# Substitutions in a minibinder against Sedimentisphaera thioredoxin-1

A leucine on a loop of Sedimentisphaera thioredoxin-1 lay at the heart of the site, against the first two helices of a 64-residue minibinder. All structures and outcomes described here were computed, and none was measured in an assay.

Target sequence: MNQESKATSIKELGSRIKNGTWLVMFAAEWSSPCMRQAEILEAVEDSLREMGLKTAQLSSENFPELAERWSILAYPTILIIRNGSVKCRLIGVQSAESIWKAADRINKKQN

Starting binder: QAHYPFPDAPDEEFREKAYRQFRQVLEEEGLEDLRDYVEQLLPLMDENKARIFREALAQVLREQ

Co-folded model of the target and the binder:
Amino acid sequence: MNQESKATSIKELGSRIKNGTWLVMFAAEWSSPCMRQAEILEAVEDSLREMGLKTAQLSSENFPELAERWSILAYPTILIIRNGSVKCRLIGVQSAESIWKAADRINKKQN
Amino acid sequence: QAHYPFPDAPDEEFREKAYRQFRQVLEEEGLEDLRDYVEQLLPLMDENKARIFREALAQVLREQ
Repeated sequence: MNQESKATSIKELGSRIKNGTWLVMFAAEWSSPCMRQAEILEAVEDSLREMGLKTAQLSSENFPELAERWSILAYPTILIIRNGSVKCRLIGVQSAESIWKAADRINKKQN
Repeated sequence: QAHYPFPDAPDEEFREKAYRQFRQVLEEEGLEDLRDYVEQLLPLMDENKARIFREALAQVLREQ
């Protein structure tokens, strides 16, 4: 399906993630673990969307200040962000089940 | 291509970055999340960097 795959300005992305629940993957370009993680994420995207989550994939090269702001020290890293606040951090390659369970947990817990 | 979470920087710079990131995670996400953050990162690093991470975590925890 579609995803927020196009690199956008830091301002545009920062504004959009302040509302709703987002699953954001930080990746390094040309990284085999990051390519594998992107494939896994694609496989679970429809389930995430049914929960009401939006997804985005960010390249560390295009968003270095955001990676610093969100304490990204390894790639891939997945953040689940609700209304601008980080609610979950998954570091390293994650299975579809791990991603789905984390998203389901955050989606079911309000505040 | 690989994960390169640890730039080729002097130990002191690495320590300062670790401390800054740990303070940030603690303040914004809480203590349990900070511990989980460090636990997830430790297996990705060599013994020297792991020692520095643990020392920085201990320092942050003492300041609480």

## 1. R20L/E28D

In the binder's first helix, R20 and E28 formed salt bridges with target E68 and R69, respectively. The variant ranked far worse than the start. It could not be placed reliably, perhaps because leucine lacks a charge and aspartate has less reach than glutamate.

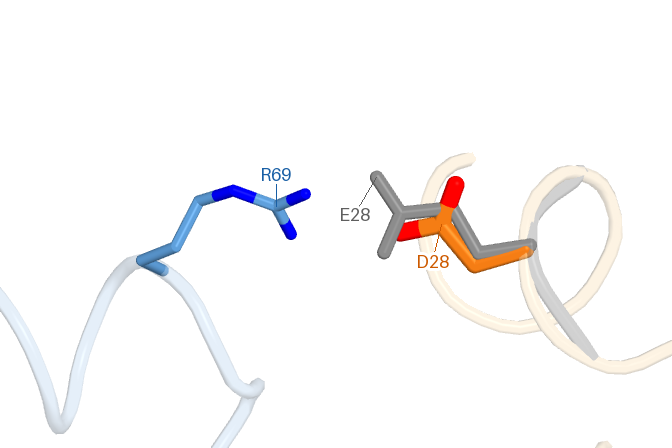
E28D overlaid on the earlier pose, with the old side chain gray, the new one orange and target R69 blue. Here and below, any dashes link polar atoms that lie close in one sampled model; the text follows the consensus of the predictions, so the two can differ.

## 2. K17L/E29M/Y37L

In the first helix, K17 touched target L73, while E29 met target V86 and paired with R89. Second-helix Y37 hydrogen-bonded to the target's S71 backbone and lay against its S71, L73 and R89. The combination was predicted to be strongly deleterious. No dependable complex emerged, and the responsible substitution remained unknown.

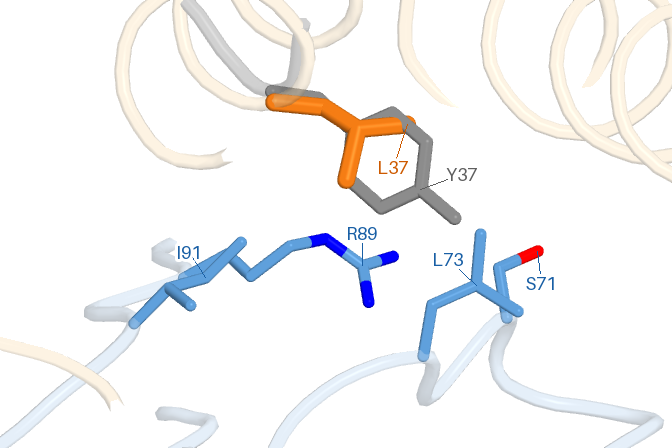
Y37L overlaid on the earlier pose, beside target S71, L73, R89 and I91.

## 3. H3Y

H3, in the binder's N-terminal loop, rested against target Y75. Tyrosine outperformed it in silico by a wide margin, and this variant became the working design. Y3 contacted target A28 and Y75 and made a backbone-to-backbone hydrogen bond with the latter. The larger ring may have seated the loop where the backbones could pair.

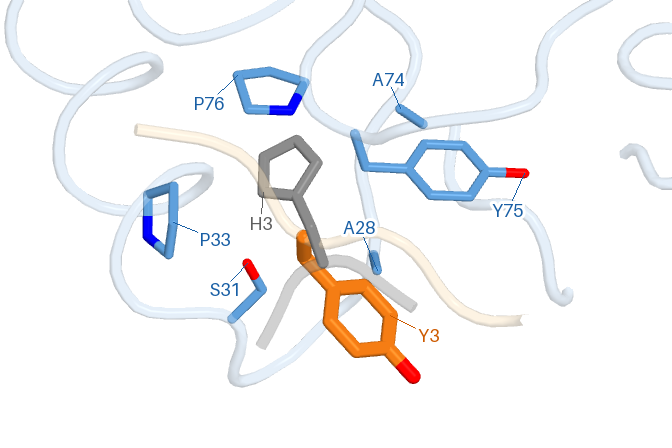
H3Y among target A28, S31, P33 and Y75.

## 4. Y3F/Q40I/L41A

Y3 held target A28 and Y75. In the second helix, Q40 hydrogen-bonded to the target backbone at R89 and I91, and L41 touched target L73 and I91. The variant ranked far worse than the working design. Its placement was uncertain, possibly reflecting lost polar groups and reduced hydrophobic bulk.

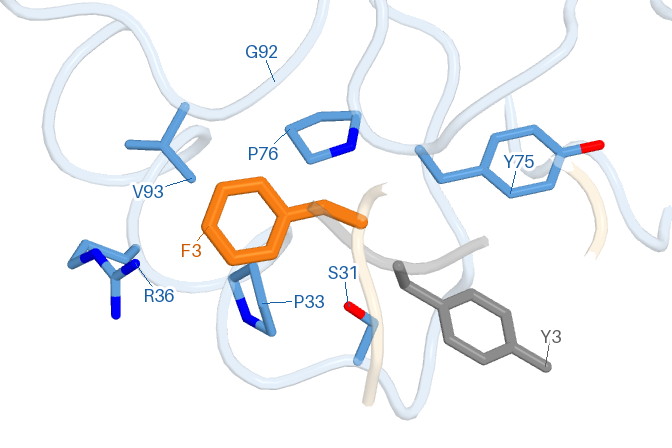
Y3F near target S31, P33 and Y75.

## 5. Y3F/P5L/L41I

Loop residues Y3 and P5 both touched target Y75, while L41 spanned target L73 and I91. This combination underperformed heavily in silico. F3 kept its backbone bond but traded target A28 for P33, and L5 bonded to the target's L73 backbone. Binder I41 and K17 no longer reached that leucine, which may have outweighed the gain.

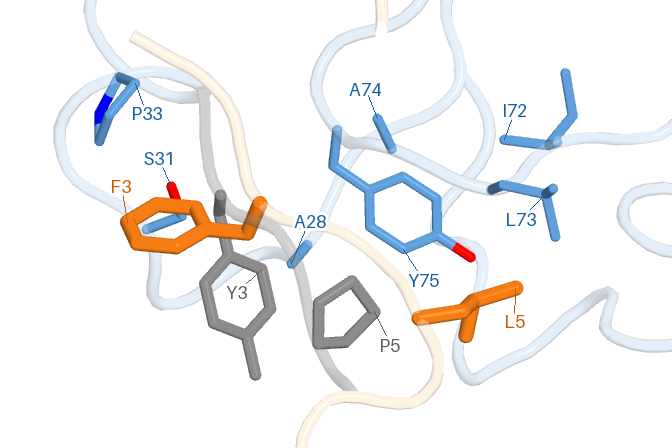
Y3F/P5L with target A28, P33, L73 and Y75.

## 6. Q1M/E28D

The binder's terminal Q1 touched target V93 and paired with its backbone, while E28 bridged to target R69. The variant ranked worse. M1 retained the backbone bond and met target P33, but D28 had no lasting contact, suggesting that the shorter acid fell out of reach.

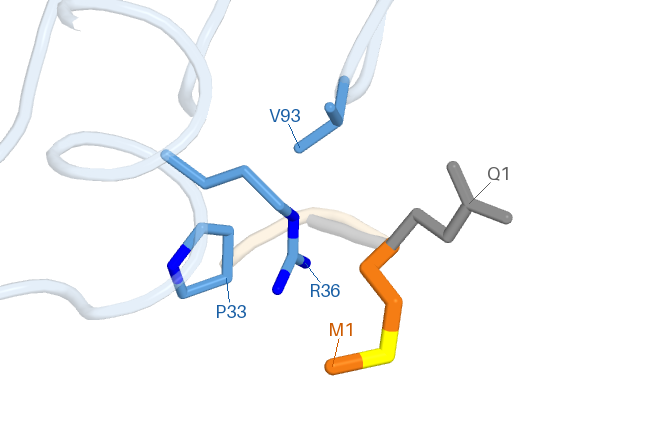
Q1M beside target P33, R36 and V93.

## 7. E29D

E29 lay against target V86 and formed a salt bridge with target R89. Shortening it was predicted to be highly deleterious. D29 only grazed the arginine, and neighbouring E28 lost its bridge to target R69. Since the charge was unchanged, reach probably mattered.

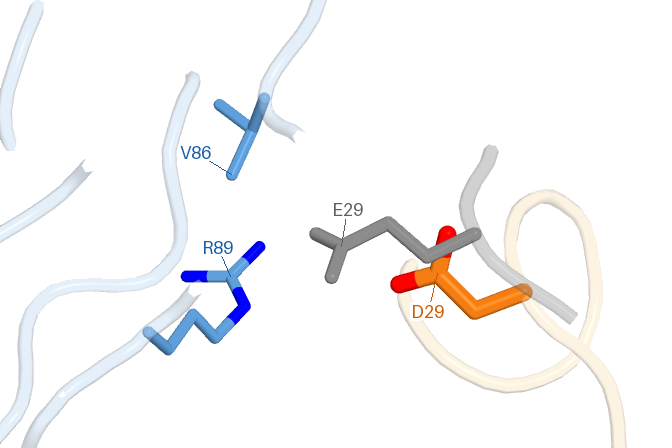
E29D with target V86 and R89.

## 8. A2I/P5E

In the binder's loop, A2 brushed target P33, Y75, P76 and G92, and P5 leaned on target Y75. The pair ranked much worse. I2 contacted target G92 and E5 bonded to the target's L73 backbone. However, binder Q1 lost its bond to target V93, and binder K17 released target E68 and L73. Added bulk or charge may have displaced the loop.

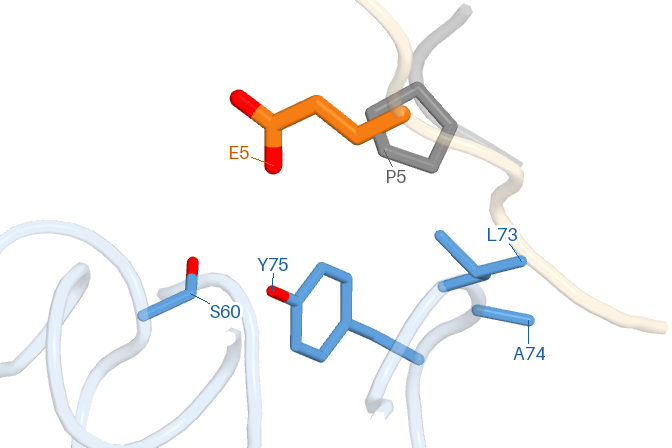
P5E near target S60, L73, A74 and Y75.

## 9. A2S/P5A

Small residues replaced A2, loosely beside target G92, and P5, against target Y75. The change was predicted to be neutral and was not kept. S2 and A5 hydrogen-bonded to the target backbone at V93 and L73, respectively, and Y3 gained target S31. Binder Q1 lost its backbone bond, so gains and losses perhaps cancelled.

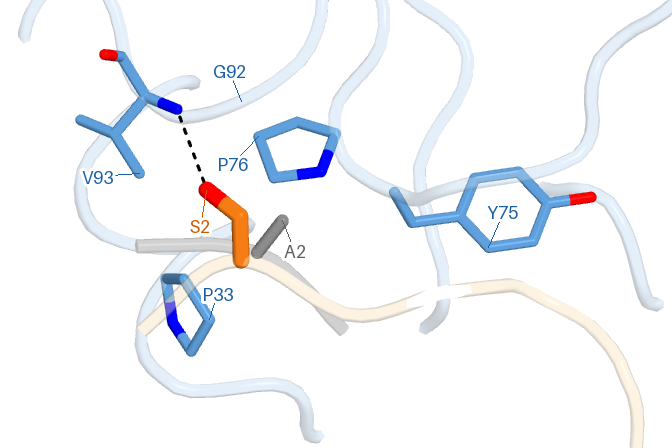
A2S among target P33, Y75, G92 and V93.

## 10. F6Q/Q21M

Loop residue F6 had no persistent target contact, whereas first-helix Q21 hydrogen-bonded to target E68 and S71. The variant greatly underperformed in silico. M21 touched target S71 and L73 without those bonds. Contacts appeared around target K87 and R89, but apparently did not offset further losses at target E68, R69 and L73. Removing the ring of F6 may also have contributed.

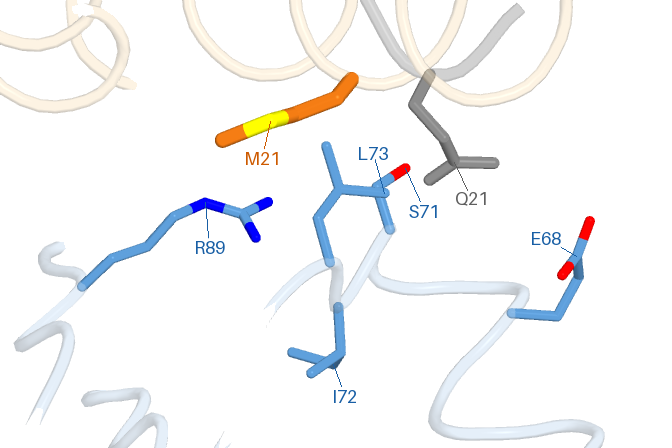
Q21M with target E68, S71, L73 and R89.

## 11. F6T/Y37N/Q40D

F6 lacked a steady partner, while Y37 covered target S71, L73, R89 and I91, and Q40 bonded to the target backbone. These substitutions ranked far worse. No credible binding geometry was found, plausibly because the shorter second-helix side chains could not span that surface.

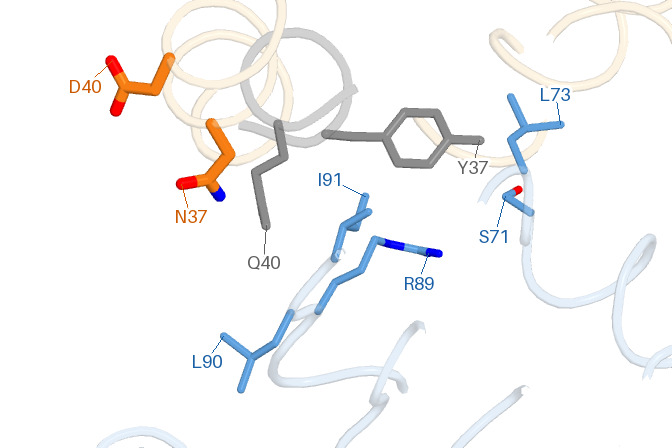
Y37N/Q40D overlaid on the earlier pose, near target S71, L73, R89 and I91.

## 12. E29K/D36T

E29 paired with target R89, which second-helix D36 only skimmed. The prediction was strongly deleterious. The binder had no reliable position, and a likely reason was that two acids were removed and a positive charge placed near the arginine.

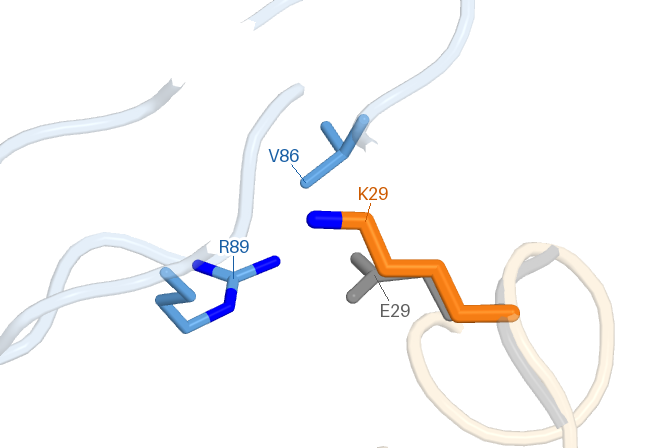
E29K overlaid on the earlier pose, beside target V86 and R89.

## 13. F6Y/R54K

Neither F6 in the loop nor R54 in the third helix touched the target consistently. The variant ranked better and became the working design. Y6 settled against target L73, while K54 still had no steady contact. That pointed to the tyrosine, although neither substitution was tested alone.

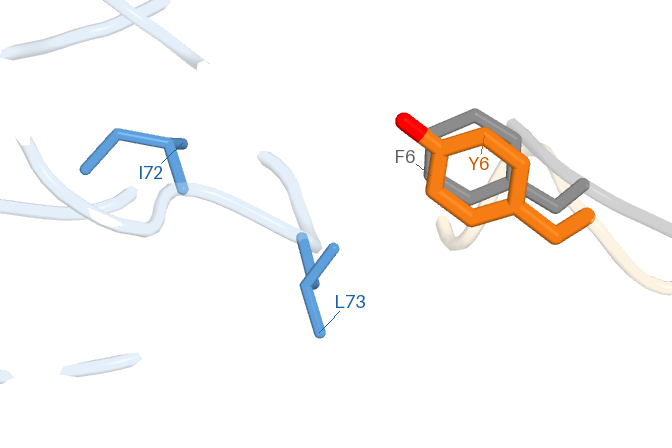
F6Y beside target I72 and L73.

## 14. Q1L/R20N/Q21L

Q1 touched target P33 and V93, R20 paired with target E68, and Q21 hydrogen-bonded to target E68 and S71. This variant ranked far worse than the working design. The binder shifted: L1 kept only its backbone bond, N20 grazed target S71, and L21 met target S71, L73 and R89. Losing the salt bridges to target E68 and R69 may have outweighed new bonds to target R89.

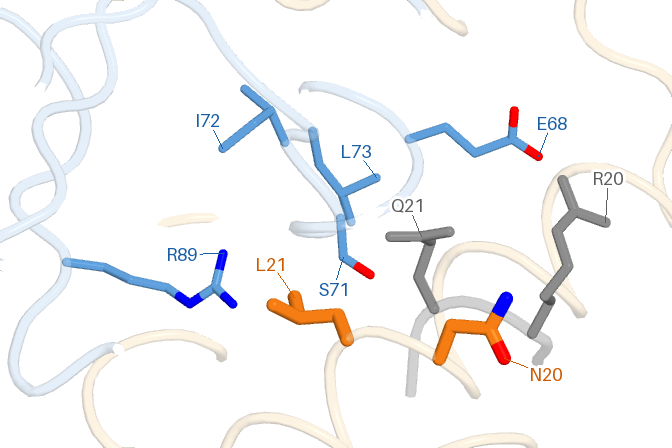
R20N/Q21L with target E68, S71, L73 and R89.

## 15. Y6I/L44Q

Y6 rested on target L73, and second-helix L44 lightly touched target A74. Replacing both was predicted to be severely deleterious. No trustworthy complex was available to explain this, though losing the ring or making a hydrophobic helix position polar could have been responsible.

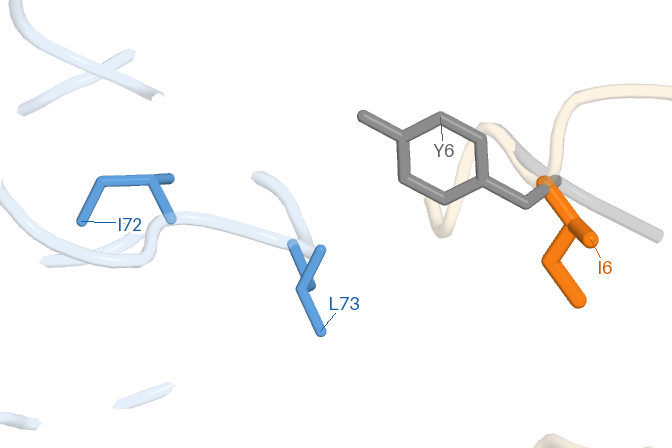
Y6I overlaid on the earlier pose, beside target I72 and L73.

## 16. Y4F/P5A/Q21F

In the loop, Y4 skimmed target L73 and P5 touched target Y75, while helical Q21 bonded to target E68 and S71. The variant outperformed the working design in silico and was kept. F4 made only light contact, A5 paired with the target's L73 backbone, and F21 covered target S71, L73 and R89. Binder E28, E29 and Y37 gained contacts along target V86, K87 and R89, although Y3, K17 and Q24 lost some of theirs. A broad ring may have repaid the lost glutamine bonds better than methionine or leucine, but all three touched similar residues and came with other substitutions.

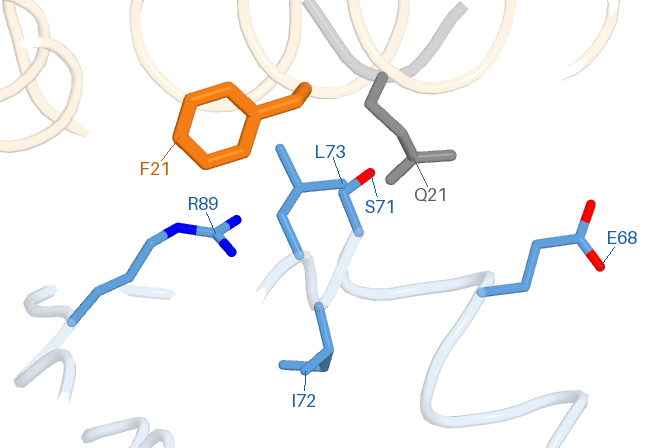
Q21F with target E68, S71, L73 and R89.

## The final design and what the predictions favored

The best design carried H3Y/Y4F/P5A/F6Y/Q21F/R54K and ranked far better than the start, with a confidently predicted interface.

Final binder: QAYFAYPDAPDEEFREKAYRFFRQVLEEEGLEDLRDYVEQLLPLMDENKARIFKEALAQVLREQ

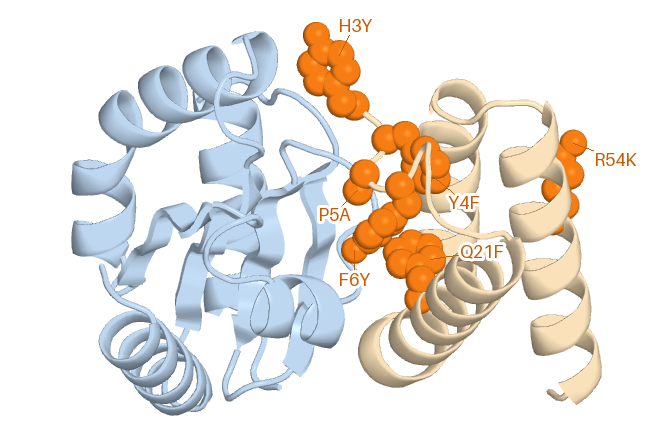
The final complex, with the target pale blue, the binder pale orange and side chains that differ from the start as orange spheres.

The predictions favored an N-terminal loop whose positions 1, 3 and 5 paired with the target backbone at V93, Y75 and L73. Tyrosine at binder position 3 was the only isolated gain, and alanine was tolerated at 5. Around target L73, they favored aromatic and hydrophobic side chains: binder Y6, F21, L41 and F53, with Y37 alongside on target R89 and I91. At the polar edge, binder Q24 bonded to target R69 and S71, and glutamates at 28 and 29 reached the target's V86 backbone and R89 side chain.

The clearest thing to avoid was shortening binder E29. Evidence from combined substitutions also weighed against reversing its charge, shortening E28, placing leucine or glutamate at 5, or replacing Y37 or L41.